# Varying a helical minibinder against a Nocardia cold-shock domain protein

The target is a cold-shock domain (CSD) protein from Nocardia, possibly one domain of a longer chain. Its binding site is a sheet of strands bearing exposed aromatic side chains, bordered by loops.

Target sequence: MAKTTTAQQTESYGTVVWFDAAKGFGFIAPVDRRSIPVFVEFSNIELPGYRTLVAGQAVTFVRSFGRNGVEATRVRPITPG

The binder has 68 residues and lays two helices against this site.

Starting sequence: SKEKKLRQKAAKEEIKLAIRNFKLAVKNVRKIVKDSSKETKKNAKEEIKEMRKALKEFIKEIREEANQ

All structures and binding changes here come from computational prediction, and none is measured. Each round makes substitutions in the parent sequence, meaning the best binder so far. Target residues are labelled as such, and all others are the binder's.

## The target's tryptophan and flanking loops

Round 1 tries N28V/N43I/E47R. In helix 1, N28 rests on target N68. In helix 2, N43 lies against target W18, while E47 hydrogen-bonds to that tryptophan and touches target F27 and P37. Predicted affinity decreases sharply, and no reliable pose emerges. Arginine cannot accept a hydrogen bond from the indole ring, which is one possible cause.

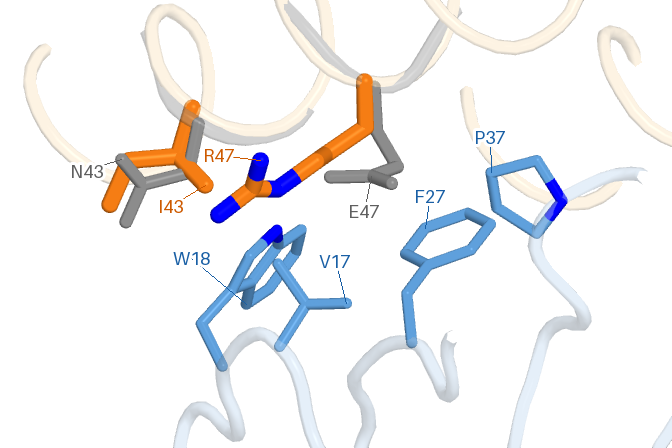
E47R and N43I laid onto the parent's pose near target W18, F27 and P37, with old side chains gray, new ones orange and target residues blue. These views use one predicted model apiece and draw its polar contacts as dashes; a bond that most other predictions lack is treated as absent in the text.

Round 2 makes A25Y/N28D/I62M. A25 grazes target N68 and G69, N28 contacts target N68, and I62 just reaches target R34. The variant is predicted to bind far worse and cannot be placed with confidence. Tyrosine may crowd the loop, though its effect is not isolated.

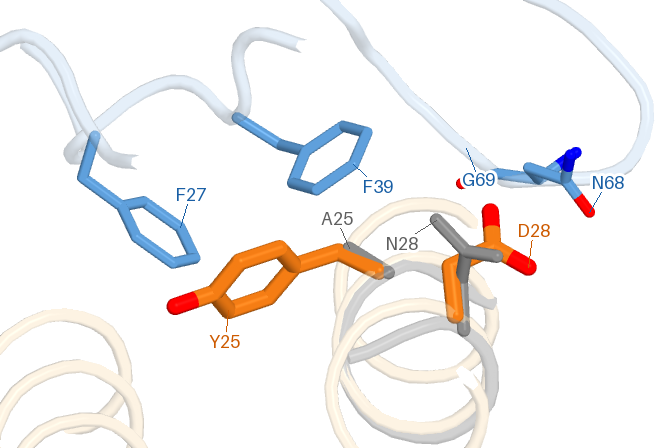
N28D and A25Y laid onto the parent's pose beside target F27, F39, N68 and G69.

Round 3 combines L24I/E50L/Q68L. L24 sits on target N68 and G69, E50 brushes target P37, and the terminal Q68 has no lasting contact. The calculation strongly disfavors the set, leaving its pose uncertain. Isoleucine branches closer to the backbone than leucine and might fit the loop less well.

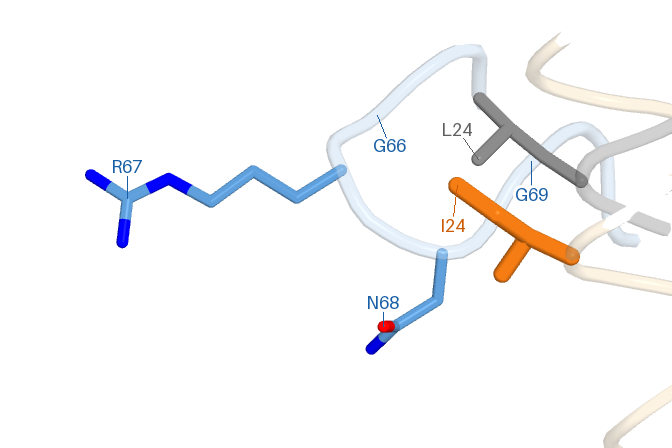
L24I beside target G66, R67, N68 and G69.

Round 4 introduces A25Q/N28F/F58K. A25 and N28 face the loop around target N68, and F58 lightly touches target R34. Predicted binding is about unchanged, so the parent sequence stays. Q25 meets target G69 and hydrogen-bonds to the backbone of target V70, F28 contacts target F39 and N68, and K58 has no steady partner. Larger side chains can apparently fit at 25 and 28, but added contacts need not bring a net gain.

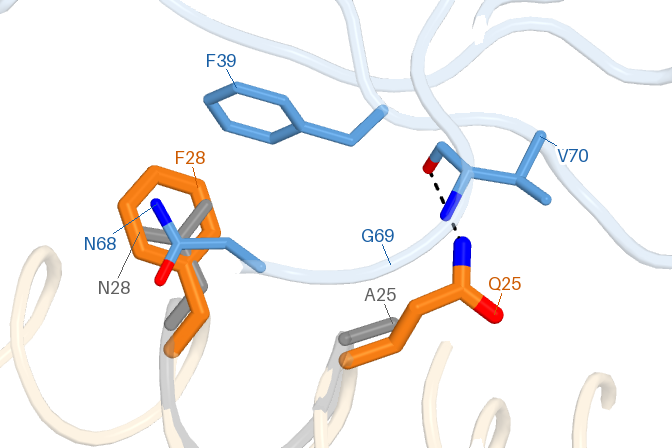
A25Q and N28F with target F39, N68, G69 and V70.

## Across the aromatic face

Round 5 tests N43E alone, where asparagine leans on target W18. The variant scores below the parent sequence. E43 still touches the ring, but T40 stops packing against target D20. A new negative charge near that aspartate may disturb the local fit.

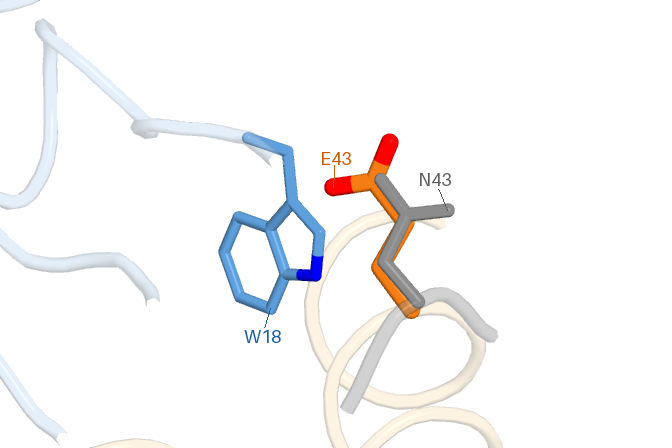
N43E next to target W18.

Round 6 makes only E47Q, at the glutamate that hydrogen-bonds to target W18 and contacts target F27 and P37. It scores about level with the parent sequence and is not kept. Glutamine retains the hydrogen bond and lies against target W18 and F27, suggesting that the charge is dispensable.

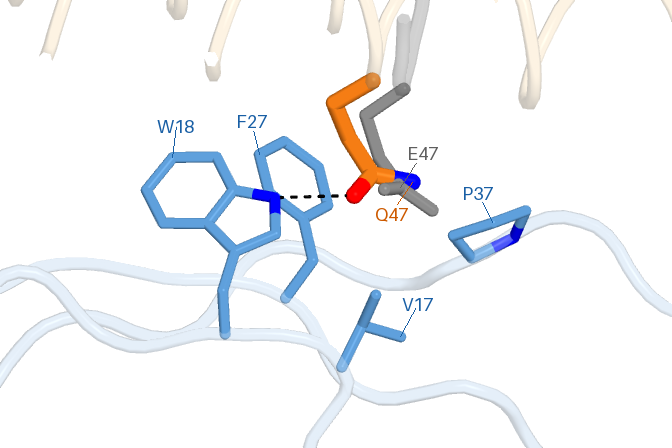
E47Q among target V17, W18, F27 and P37.

Round 7 tries L24Q/A25F/T40S. L24 and, more lightly, A25 touch target N68 and G69. T40 nestles among target W18, D20 and F25, hydrogen-bonding to the aspartate. The set is predicted to weaken binding, and its placement is unresolved. Losing threonine's methyl group could loosen the aromatic packing, but either helix 1 substitution could also be responsible.

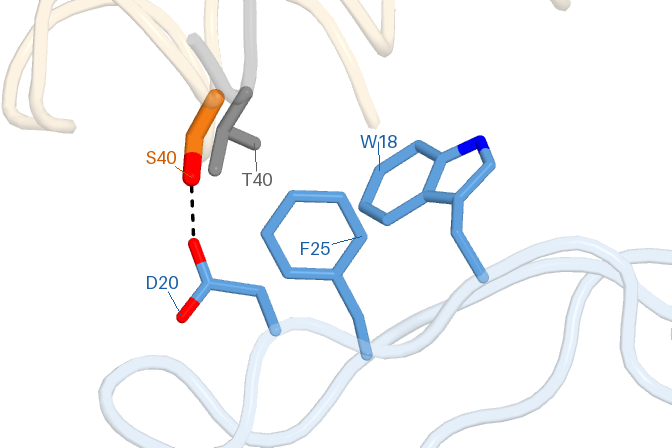
T40S with target W18, D20 and F25.

Round 8 tests V33W, at a helix 1 valine resting on target F25. Predicted affinity decreases steeply, with no dependable pose. The likely reason is steric, since an indole needs much more room than valine occupies.

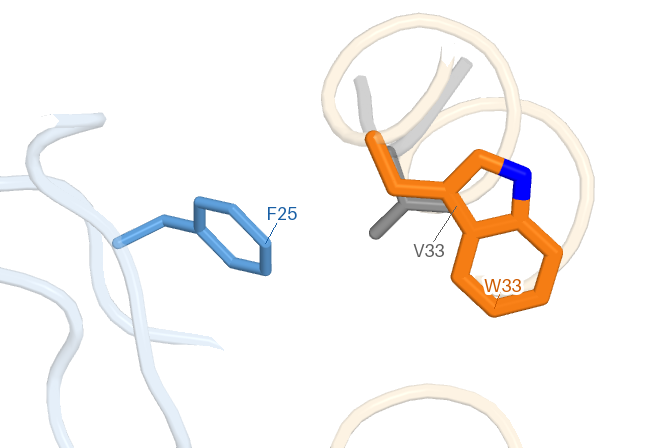
V33W beside target F25.

Round 9 tests I32K, at the neighboring isoleucine that lies across target F25 and F39. This variant is predicted to bind far better and becomes the parent sequence. K32 keeps both aromatic contacts and adds a salt bridge to target E41. Lysine seems to suit this boundary because its hydrocarbon stem covers the rings while its charged tip reaches the acid.

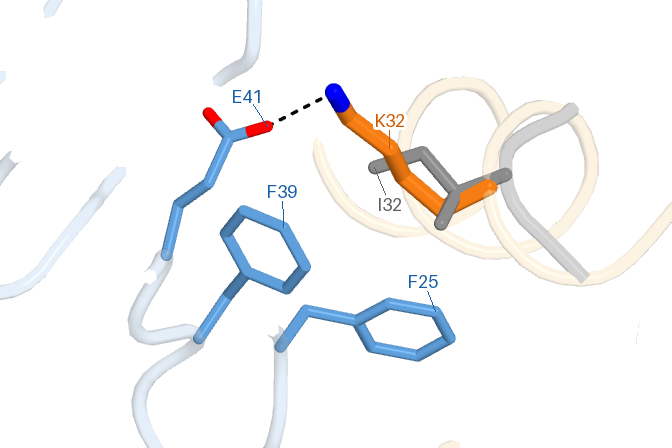
I32K with target F25, F39 and E41.

Round 10 makes L24F/E47Y/E50D. In the new parent sequence, L24 touches target G69, E47 hydrogen-bonds to target W18 and contacts target F27, and E50 skims target P37. The variant scores far below its parent and has no trustworthy pose. Either new ring could be too bulky for the space between helix and target.

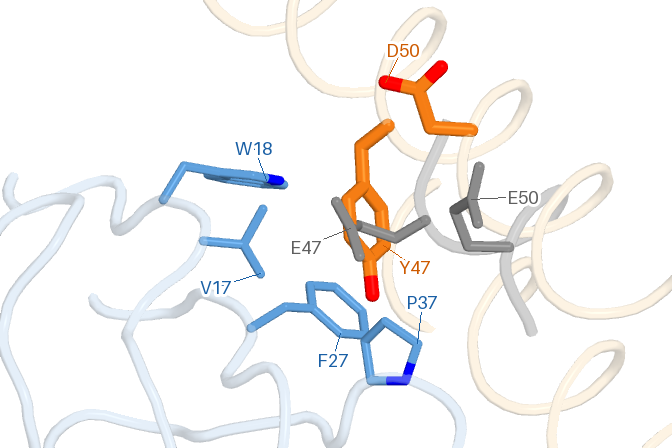
E47Y and E50D near target V17, W18, F27 and P37.

## The rim loops and the sheet between them

Round 11 tries S36F in the binder's connecting loop, where serine contacts target K23. The substitution is strongly disfavored by the calculation. No reliable pose shows why, although a large hydrophobic ring may fit poorly in a turn facing a charged rim.

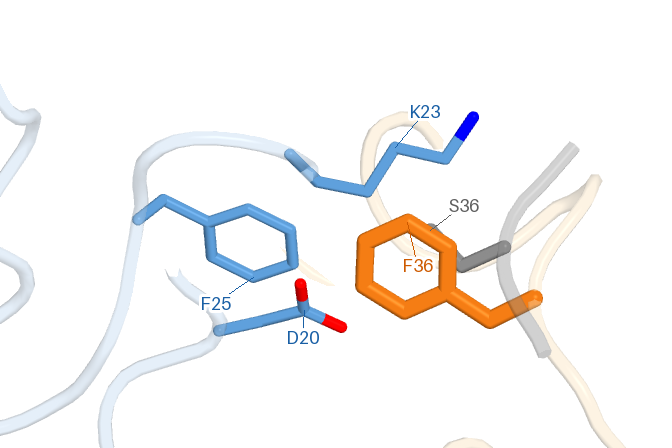
S36F near target D20, K23 and F25.

Round 12 combines E46K/E47Q/E61M along helix 2. E46 has no steady partner, E47 hydrogen-bonds to target W18, and E61 forms a salt bridge with target R34. Predicted affinity decreases. K46 stays free and Q47 keeps the hydrogen bond, but M61 merely lies against target R34, and E65 loses its own salt bridge to that arginine. The lost charge pairing may contribute, as may the charge reversal at 46.

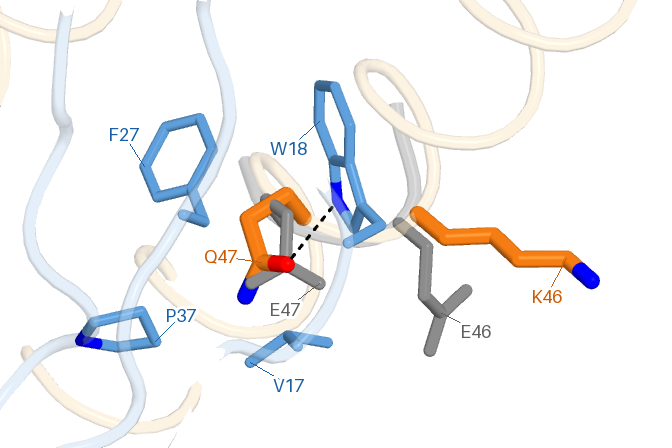
E47Q and E46K with target V17, W18, F27 and P37.

Round 13 introduces N21S/E47Q/F58L. N21 rests on target F65, E47 engages target W18 and F27, and F58 lies against target R34. The calculation favors the set, and all three substitutions join the parent sequence. S21 hydrogen-bonds to the backbone of target V70, L24 regains target N68, Q47 preserves the glutamate's contacts, and L58 only grazes target R34 and I36. E47Q alone makes little difference in round 6, so the gain plausibly comes from 21 or 58, perhaps because serine lets helix 1 settle against the target backbone.

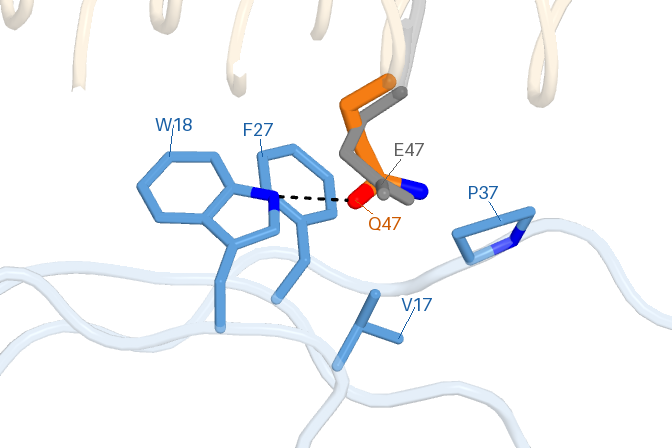
E47Q beside target V17, W18, F27 and P37.

Round 14 makes A10E/S21D/E61M. A10 has no lasting contact, S21 bonds to the backbone of target V70, and E61 pairs with target R34. Predicted affinity holds roughly steady, and the parent sequence is retained. D21 lacks the backbone bond and L24 leaves target N68, while M61 contacts target R33 and R34, and E14 gains a salt bridge to the latter. These changes may offset one another, with E14 standing in for E61.

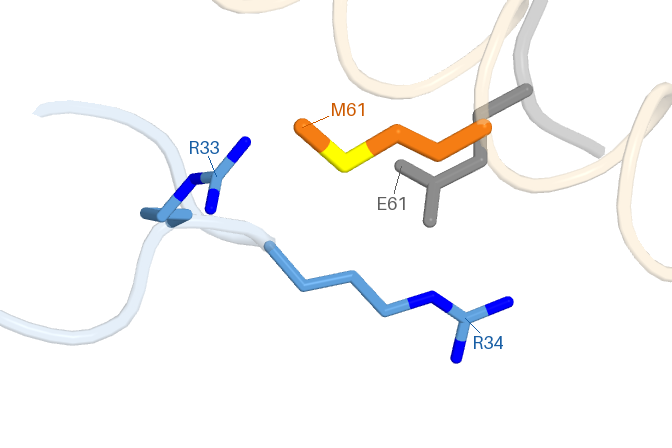
E61M with target R33 and R34.

## Where the helices meet the sheet and its edges

Round 15 tries S36Q/N43E/A44F. S36 now brushes target D20, K23 and F25, while N43 and A44 both sit against target W18. The variant is predicted to bind much worse, and its position is uncertain. N43E is disfavored on its own in round 5, and phenylalanine at 44 may add a clash with the tryptophan.

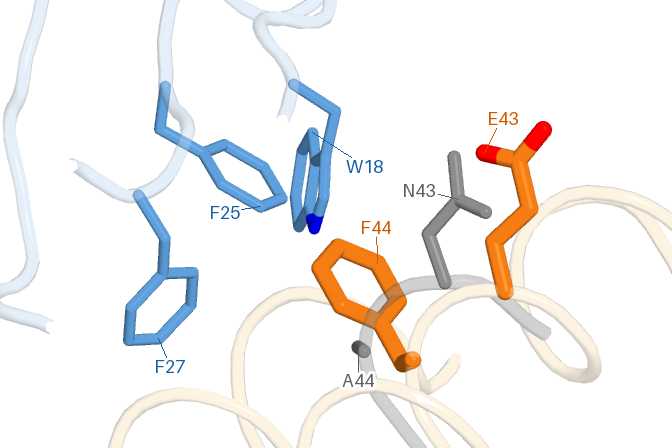
A44F and N43E near target W18, F25 and F27.

Round 16 tests Q47Y, replacing the glutamine that hydrogen-bonds to target W18 and touches target F27. Predicted affinity decreases greatly, and no convincing pose remains. Tyrosine can form hydrogen bonds, but its rigid ring probably cannot fit where glutamate and glutamine do. This could also account for round 10.

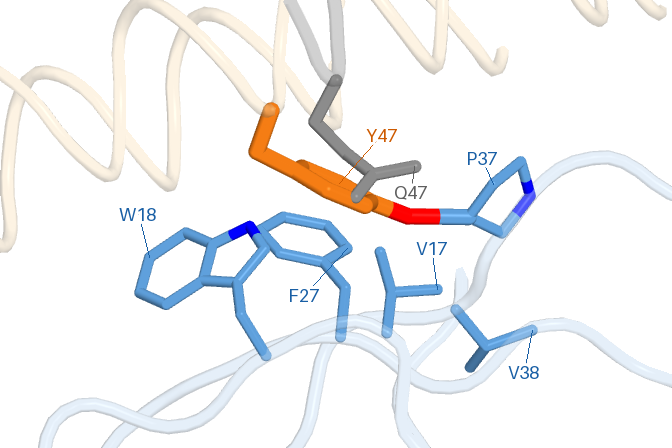
Q47Y among target V17, W18, F27, P37 and V38.

Round 17 combines K32R/A54W/L58M. K32 spans target F25, F39 and E41, A54 sits on target I36, and L58 lightly meets target R34 and I36. The set scores far below the parent sequence. R32 keeps lysine's contacts, including the salt bridge, W54 lies on target S35 and I36, and M58 touches target R34. However, L55 loses target I36 and S21 loses its bond to target V70. The bulky W54 may lever the binder out of position, so arginine cannot be judged separately.

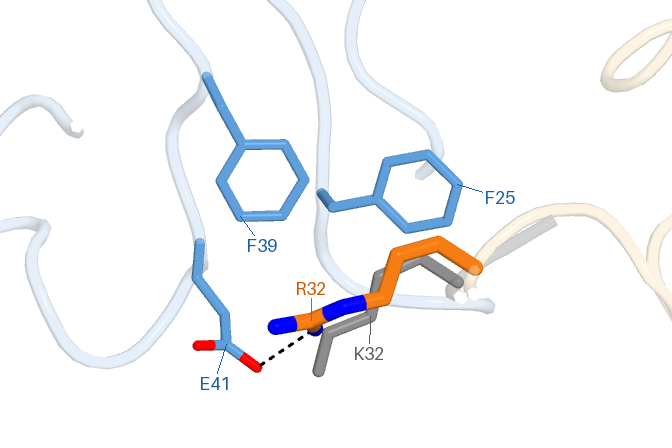
K32R with target F25, F39 and E41.

Round 18 makes S21E/L24Q/T40S. S21 bonds to target V70, L24 covers target N68 and G69, and T40 fits among target W18, D20 and F25. The substitutions are predicted to weaken binding substantially. E21 touches target F65 without the backbone bond, Q24 retains only target G69, and S40 keeps the hydrogen bond to target D20 but sheds its packing. L55 also leaves target I36. Losses spread across the interface probably add up.

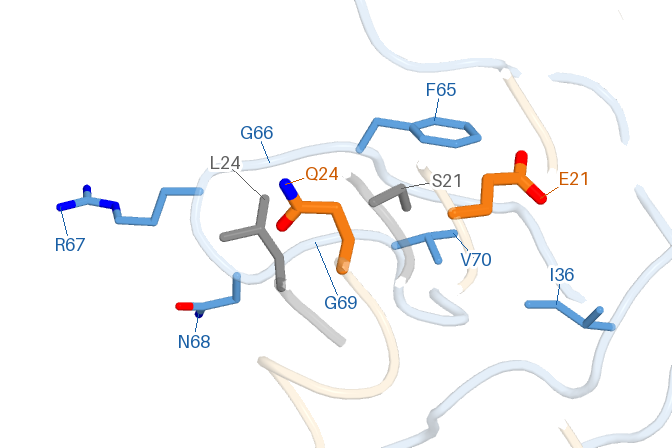
L24Q and S21E near target I36 and the target stretch from F65 to V70.

Round 19 introduces K12R/A25T/Q47T. K12 has no steady contact, A25 grazes target N68 and G69, and Q47 engages target W18 and F27. Predicted affinity increases, and the set is kept. R12 remains free, while T25 contacts target F27 and hydrogen-bonds to the backbone of target N68. T47 maintains the hydrogen bond to target W18 and touches target F27 and P37, and V29 gains target F39. Threonine's compact pairing of methyl and hydroxyl likely suits both positions, though neither is tested alone.

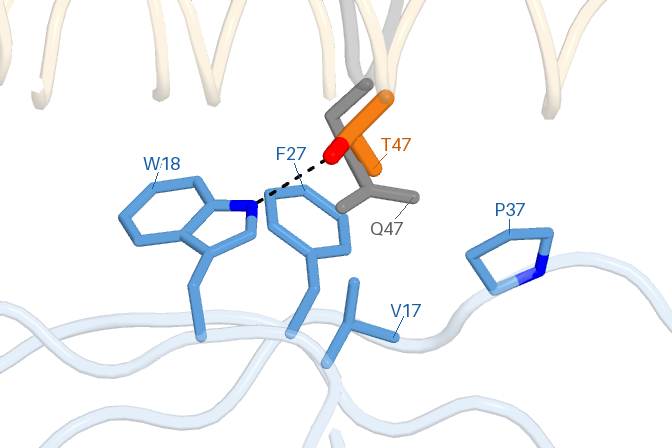
Q47T among target V17, W18, F27 and P37.

## The whole interface

The best design carries K12R/N21S/A25T/I32K/E47T/F58L. It is predicted to bind far better than the starting sequence, with a confidently modelled interface.

Final sequence: SKEKKLRQKAAREEIKLAIRSFKLTVKNVRKKVKDSSKETKKNAKETIKEMRKALKELIKEIREEANQ

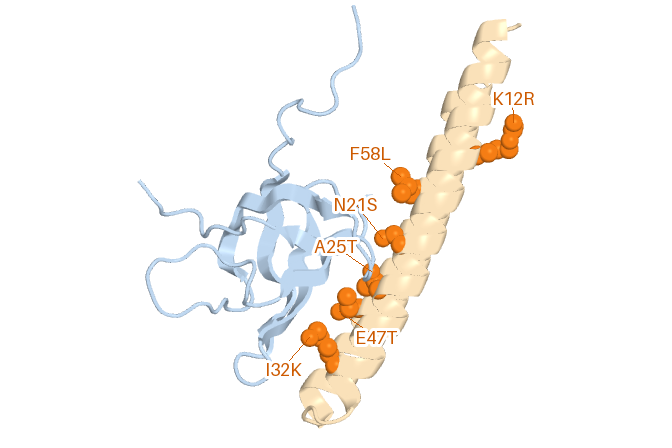
The final complex, with the target pale blue, the binder pale orange and side chains that differ from the start as orange spheres.

The predictions favor modestly sized nonpolar side chains over the target's hydrophobic face: V29, V33, A44 and M51 cover the aromatic rings, while A54, L55 and L58 meet target I36. The clearest single gain is lysine at 32, which covers target F25 and F39 and pairs with target E41.

Around this core, the favored designs use compact hydrogen-bonding residues: S21 and T25 for the backbone of target V70 and N68, T40 for target D20, and T47 for target W18, where glutamate and glutamine also fit. They retain L24 against the loop and an acidic partner for target R34. Most of these preferences rest on combined substitutions and are less certain.

The calculation disfavors tryptophan at 33, phenylalanine at 36, glutamate at 43 and tyrosine at 47, each tested alone, and large rings at 44 and 54 are also suspect. Although this site is rich in aromatics, the predictions favor close packing and well-placed polar groups over additional rings.